# Fitting a nanobody to a DUF4258 protein

The target, a DUF4258 domain-containing protein from Sporolactobacillus, poses a problem of mixed chemistry. Its site combines hydrophobic side chains, mostly on strands, with many acidic residues and some lysines. A binder has to cover the oily surface while finding partners for the polar groups it buries alongside.

Target sequence: MCNFNKDDFVEFMQQGFGIIIDRSLVGEESIILYKDELDDKLISKQQKSKLPDRIIVHIFSYNEKSEWLAGILCDENTNVPLVLICIKDGNQIVEKPISP

Starting nanobody (VHH): QVQLVESGGGLVQAGGSLRLSCAASGRTISSFHMGWFRQAPGKEREIVGAISRDGTDTYYADSVRGRVTISRDYAQNTVYLQMNSLKPEDTAVYYCAAIKSFFAKFSIDAGRYNYWGQGTQVTVSS

Residues are numbered sequentially along each chain, not by an antibody scheme. All structures and binding outcomes here are computed, with none measured in the lab. Each variant is built on, and compared with, the best design so far. Substitutions are always in the binder, whose binding loops are CDR1, CDR2 and CDR3.

## Variant 1

Does K100E+N114D weaken the interaction with the target?

Prediction: Yes, it weakens it. In CDR3, K100 forms a salt bridge with target E37. Glutamate loses that bridge and sits near target E29, like charge against like. Position 114 makes no lasting contact either way, so the charge reversal is the likelier cause. The starting design stays.

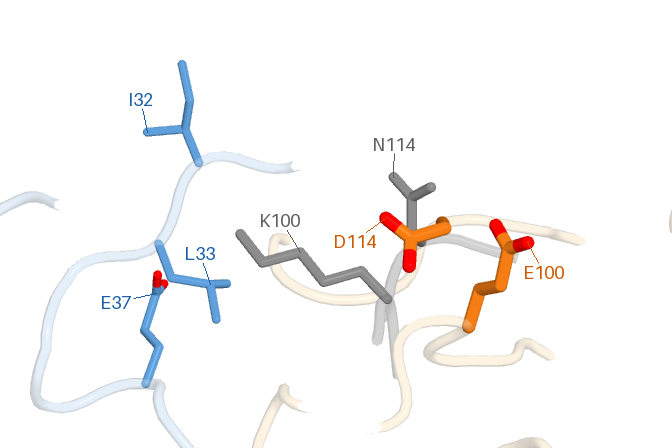
K100E+N114D near target I32, L33 and E37, with old side chains gray, new ones orange and target residues blue. Dashes in these pictures mark polar contacts in a single prediction; the text goes by what most predictions agree on, which may be fewer bonds.

## Variant 2

What is the expected effect of T56Y+R112Y on binding?

Prediction: Essentially none. CDR2 loses the hydrogen bond from T56 to target K41. In CDR3, Y112 still rests against target E37 but cannot form arginine's salt bridge. Neither polar link seems essential, and the starting design stays.

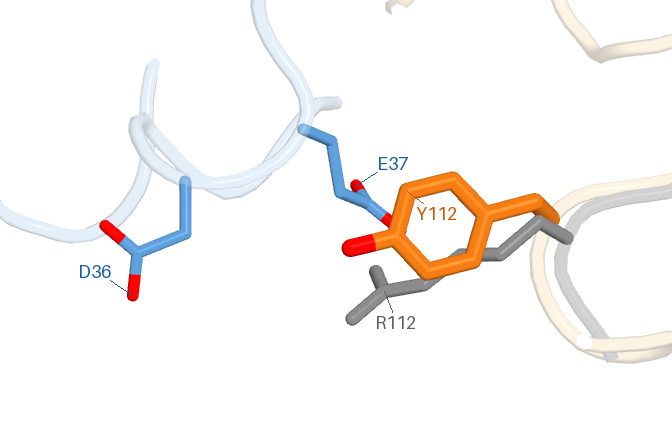
R112Y beside target D36 and E37.

## Variant 3

Does G55D+F102P make the binder less effective?

Prediction: No, more effective. F102 in CDR3 touches target L42, L69, I87 and G90, while proline keeps only L69. However, R53 in CDR2 now lies against target L42 and I87 and hydrogen-bonds to the backbone of G90. The smaller residue may make room for this arginine, and proline may also stiffen the loop. D55 in CDR2 has no steady contact, though its contribution cannot be excluded. Both substitutions carry forward.

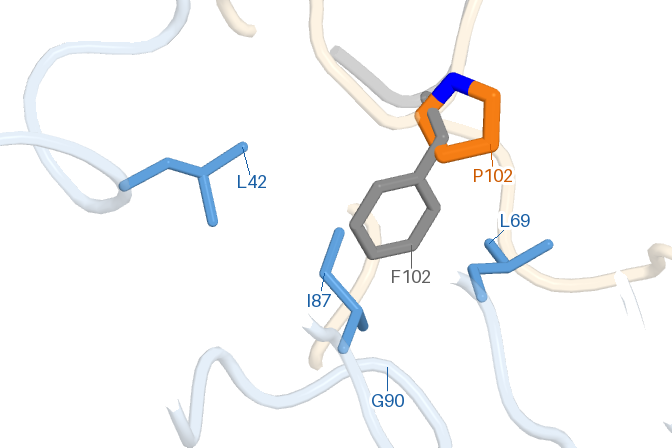
F102P among target L42, L69, I87 and G90.

## Variant 4

Could R27S+G111D give the binder a tighter hold?

Prediction: Yes, a tighter hold. CDR1 gives up the salt bridge from R27 to target E29, which serine only grazes, and D111 in CDR3 finds no stable partner. Meanwhile binder I29 meets target E29, binder D54 meets target G90, and binder F103 reaches target L69. Removing the long arginine perhaps lets the loops settle closer. Both substitutions carry forward.

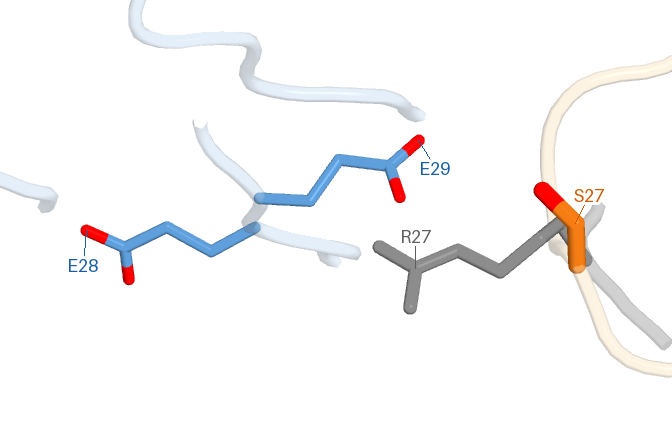
R27S beside target E28 and E29.

## Variant 5

With S31T+D54S, would the binder hold the target more firmly?

Prediction: No, less firmly. S31 in CDR1 hydrogen-bonds to target E67 through both backbone and side chain, whereas threonine leans on target L69 instead. In CDR2, S54 stays against target G90 but loses aspartate's salt bridge to K41. Either loss could matter, and neither substitution is kept.

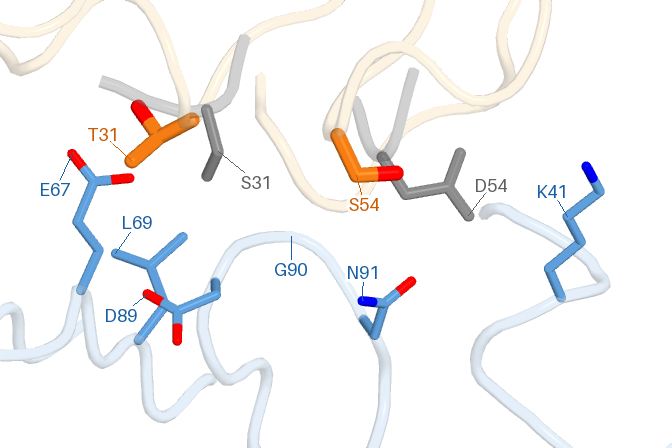
D54S+S31T with target K41, E67, L69 and G90.

## Variant 6

Does S30V+T56Q+F103Y weaken the interaction?

Prediction: No, the interaction tightens. F103 in CDR3 occupies a hydrophobic pocket formed by target L42, V57, I59, L69, G71, I85 and I87. Tyrosine keeps these contacts and the backbone hydrogen bond to target D39, and adds hydrogen bonds to the backbone of target G71 and I85. A hydroxyl with partners inside the pocket plausibly explains the gain, although it is not tested alone.

V30 in CDR1 keeps its backbone bond to target E67 but loses the side-chain one, and Q56 drops the link to target K41. All three substitutions carry forward.

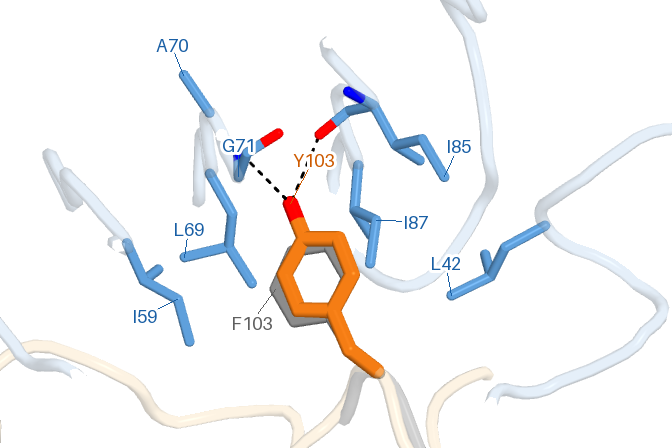
F103Y among target L42, I59, L69, G71, I85 and I87.

## Variant 7

How is T28Q+Y103V expected to affect binding?

Prediction: It should diminish binding greatly. Valine keeps the backbone bond to target D39 and touches L38, L42 and V57, but no longer reaches target G71, I85 or I87. It probably leaves much of the pocket empty. In CDR1, residue 28 moves from target S61 to N63, and binder I29 loses its contacts. The variant is set aside.

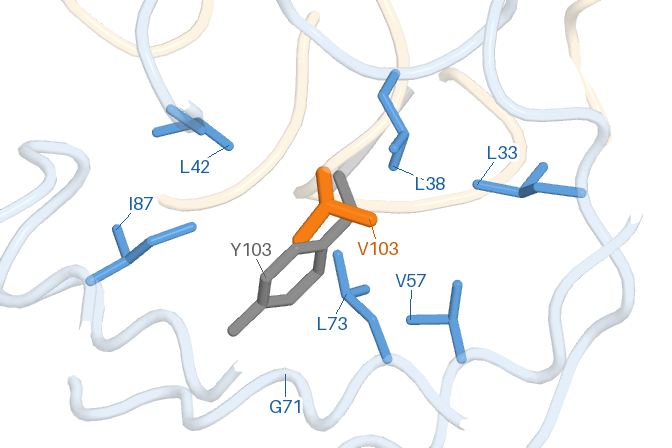
Y103V with target L38, L42, V57, G71 and I87.

## Variant 8

Does S27M+S31I leave the binder less effective?

Prediction: Yes, less effective. In the best design so far, S27 hydrogen-bonds to target E29 and S31 to target E67. Methionine makes no steady contact, and isoleucine merely rests against E67. These acidic partners appear better served by small hydroxyl-bearing residues, so both serines stay.

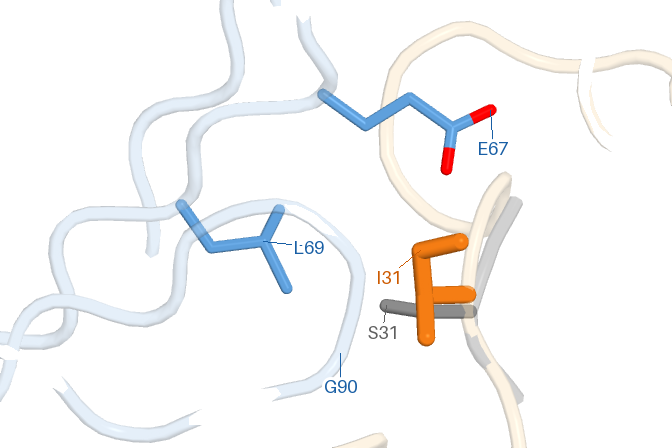
S31I near target E67, L69 and G90.

## Variant 9

Could V30S+P102F+Y103F tighten the binder's hold?

Prediction: No, the hold is far looser. All three positions revert to their starting residues. F102 regains target L42, I87 and G90, but F103 cannot hydrogen-bond to the backbone of target G71 and I85. S30 loses touch with target E67, and neighbouring CDR1 contacts go too. Extra hydrophobic contact at 102 apparently does not offset these losses. The reversions are dropped.

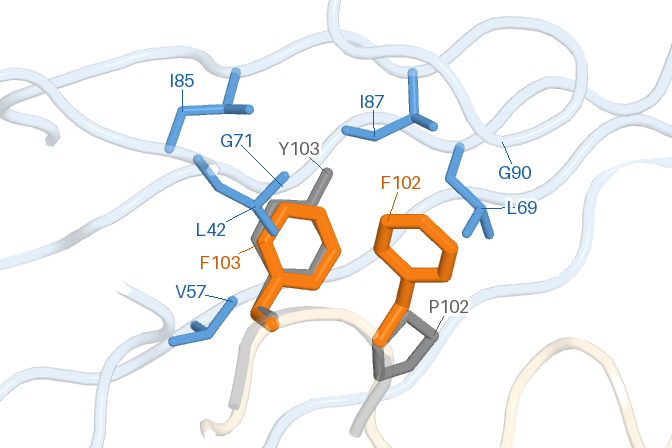
Y103F+P102F with target L42, L69, G71, I85, I87 and G90.

## Variant 10

Would the binder grip more firmly with R53Y+Y103E+K105N?

Prediction: No, far less firmly. No reliable bound arrangement emerges, so only the old contacts can guide us. R53 forms a salt bridge with target D39, and Y103 fills the pocket. K105 in CDR3 runs along target D36 to D39 and pairs with D40. Removing two positive charges by this acidic stretch while putting a carboxylate at the pocket position is probably costly. None of the substitutions is kept.

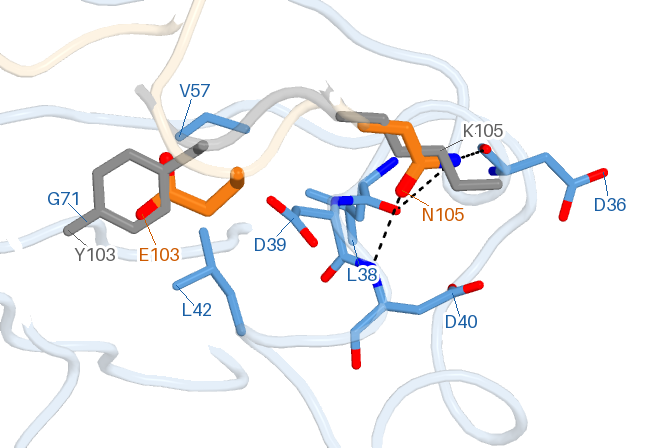
Y103E+K105N with target D36, L38, D39, D40, L42 and V57.

## Variant 11

Does S31P+H33F weaken the interaction?

Prediction: Yes, severely. Proline has neither a hydroxyl nor a backbone NH, and although it touches target E67, the hydrogen bonds of S31 vanish. Binder S27 and I29 also lose their contacts with target E29, suggesting a disturbed CDR1. Residue 33, in the same loop, only brushes target D39 before and after. The variant is set aside.

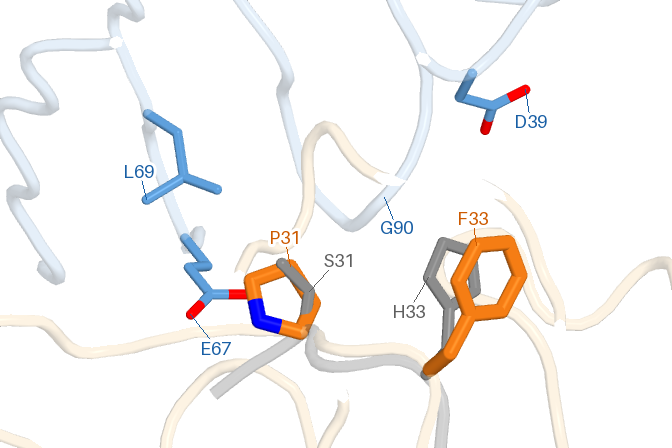
S31P+H33F with target D39, E67, L69 and G90.

## Variant 12

What should D54L+K105D do to binding?

Prediction: It should reduce binding sharply. L54 touches target D89 and G90 but cannot form the salt bridge to K41. D105 keeps the backbone bond to target E37, loses lysine's links to D36 and D40, and brings a negative charge close to D39. Both changes remove a complementary charge, so the cost cannot be assigned to one. Neither is kept.

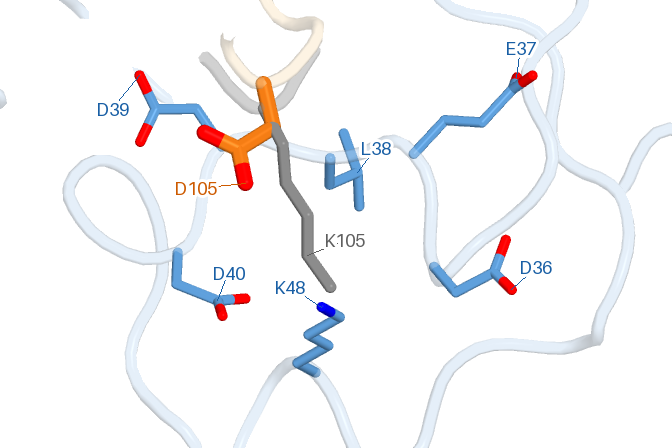
K105D beside target D36, E37, L38, D39, D40 and K48.

## Variant 13

Does S27F+P102A render the binder less effective?

Prediction: Yes, much less effective. F27 lies against target E29 without serine's hydrogen bond. A102 makes only glancing contact with target L42, L69 and I87, where proline sits against L69. Small size alone may not suffice at 102, though the change at 27 clouds that inference. The variant is dropped.

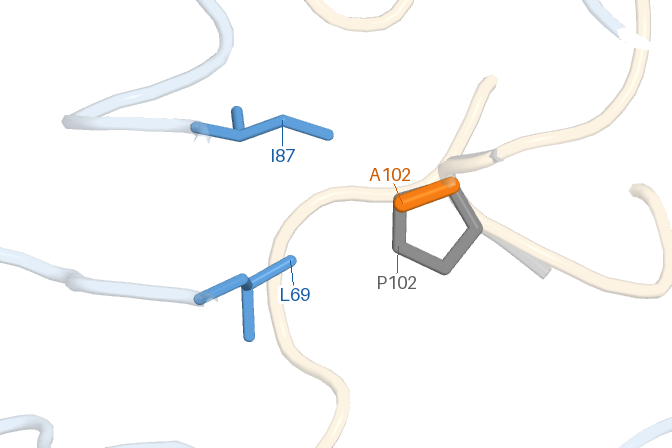
P102A near target L69 and I87.

## Variant 14

Could T28H+I29K+Y103L produce a tighter hold?

Prediction: No, a looser one. Leucine keeps the backbone bond to target D39 but touches only L42 in the pocket. In CDR1, H28 leaves target S61 and hydrogen-bonds to E29. K29 gives up isoleucine's contacts with target E29, I59 and L69 for a backbone bond to N63. The new polar links seemingly fail to repay the lost packing, and the variant is set aside.

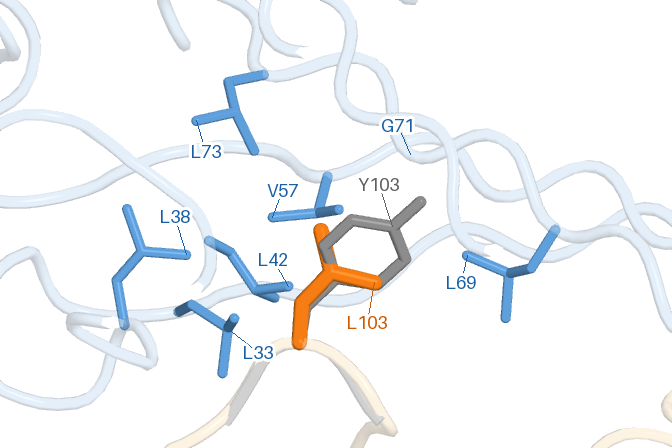
Y103L with target L38, L42, V57, L69 and G71.

## Variant 15

With R53L+P102F+K105H, would the target be held more firmly?

Prediction: No, much less firmly. The modelled complex is too uncertain to show new contacts. Leucine cannot reproduce R53's bonds to target D39 and G90, and histidine, mostly neutral, is a poor stand-in for K105 beside target D40. F102 also restores bulk where proline rests on target L69. Any of these may contribute, and none is kept.

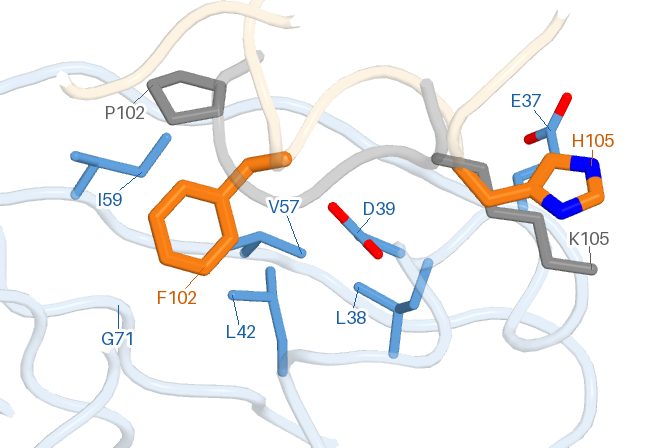
P102F+K105H with target E37, L38, D39, L42, V57 and I59.

## Variant 16

Does S27E+A104K weaken the interaction?

Prediction: Yes, greatly. No trustworthy placement of the binder is found, so explanations are tentative. Glutamate replaces a hydrogen-bond donor to target E29 and may repel it. A104 in CDR3 lightly contacts target L33, E37 and D39, where lysine might be too large despite its suitable charge. The variant is dropped.

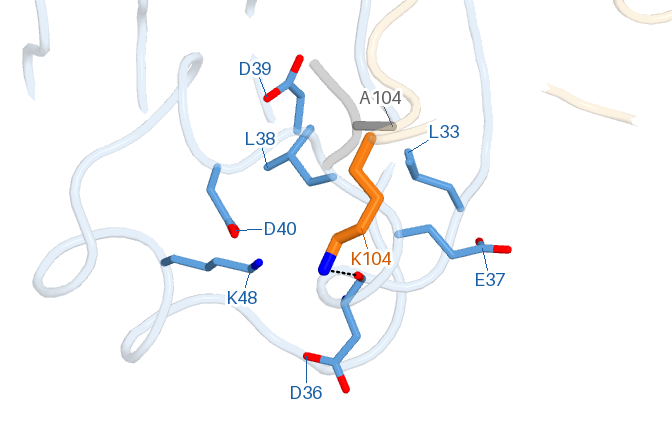
A104K near target L33, D36, E37, D39 and D40.

## Variant 17

What effect on binding is expected from T28Y+S101L+P102F?

Prediction: A large loss. The binder shifts on the target. F102 enters the pocket that Y103 fills in the best design so far, and L101 meets target L42, L69 and I87, whereas serine only skims I31 and I59. Y28 moves from target S61 to E67, and binder S27 and I29 lose target E29. The added bulk seems to favor a different, poorer fit, and the variant is set aside.

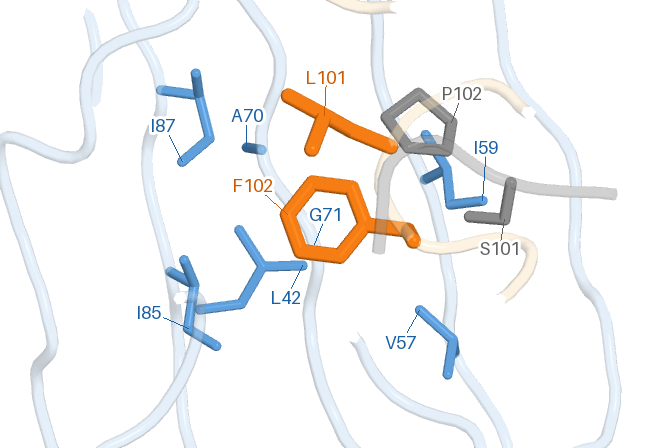
P102F+S101L among target L42, V57, I59, G71, I85 and I87.

## The resulting design

The best design overall is variant 6, carrying R27S+S30V+G55D+T56Q+F102P+F103Y+G111D. It is predicted to bind far better than the starting nanobody, and its interface is modelled with confidence.

Final sequence: QVQLVESGGGLVQAGGSLRLSCAASGSTIVSFHMGWFRQAPGKEREIVGAISRDDQDTYYADSVRGRVTISRDYAQNTVYLQMNSLKPEDTAVYYCAAIKSPYAKFSIDADRYNYWGQGTQVTVSS

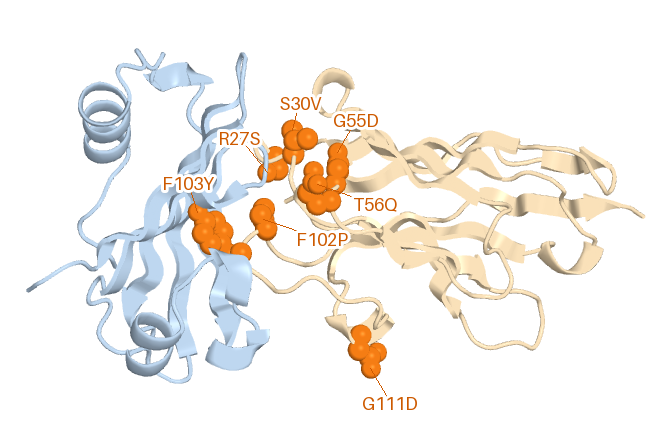
The whole final complex, with the target pale blue, the binder pale orange and side chains that differ from the start as orange spheres.

## What this target wants

The predictions favor tyrosine at binder position 103, filling the hydrophobic pocket and hydrogen-bonding to the backbone of target G71 and I85. Beside it they favor proline at 102, with R53 lying across target L42 and I87 and pairing with D39.

Around this core, they favor matched charges: binder K100 for target E37, binder K105 for target D40, and binder D54 and D57 for target K41. The polar links from the original T56 and R112 look dispensable. In CDR1, serines at 27 and 31 suit target E29 and E67, while binder I29 covers target I59 and L69.

Changes to avoid include smaller or charged residues at 103, acids at 27, 100 or 105, replacements for R53 or S31, and extra bulk at 101, 102 or 104. Every variant combines substitutions, so these preferences for individual positions remain inferences.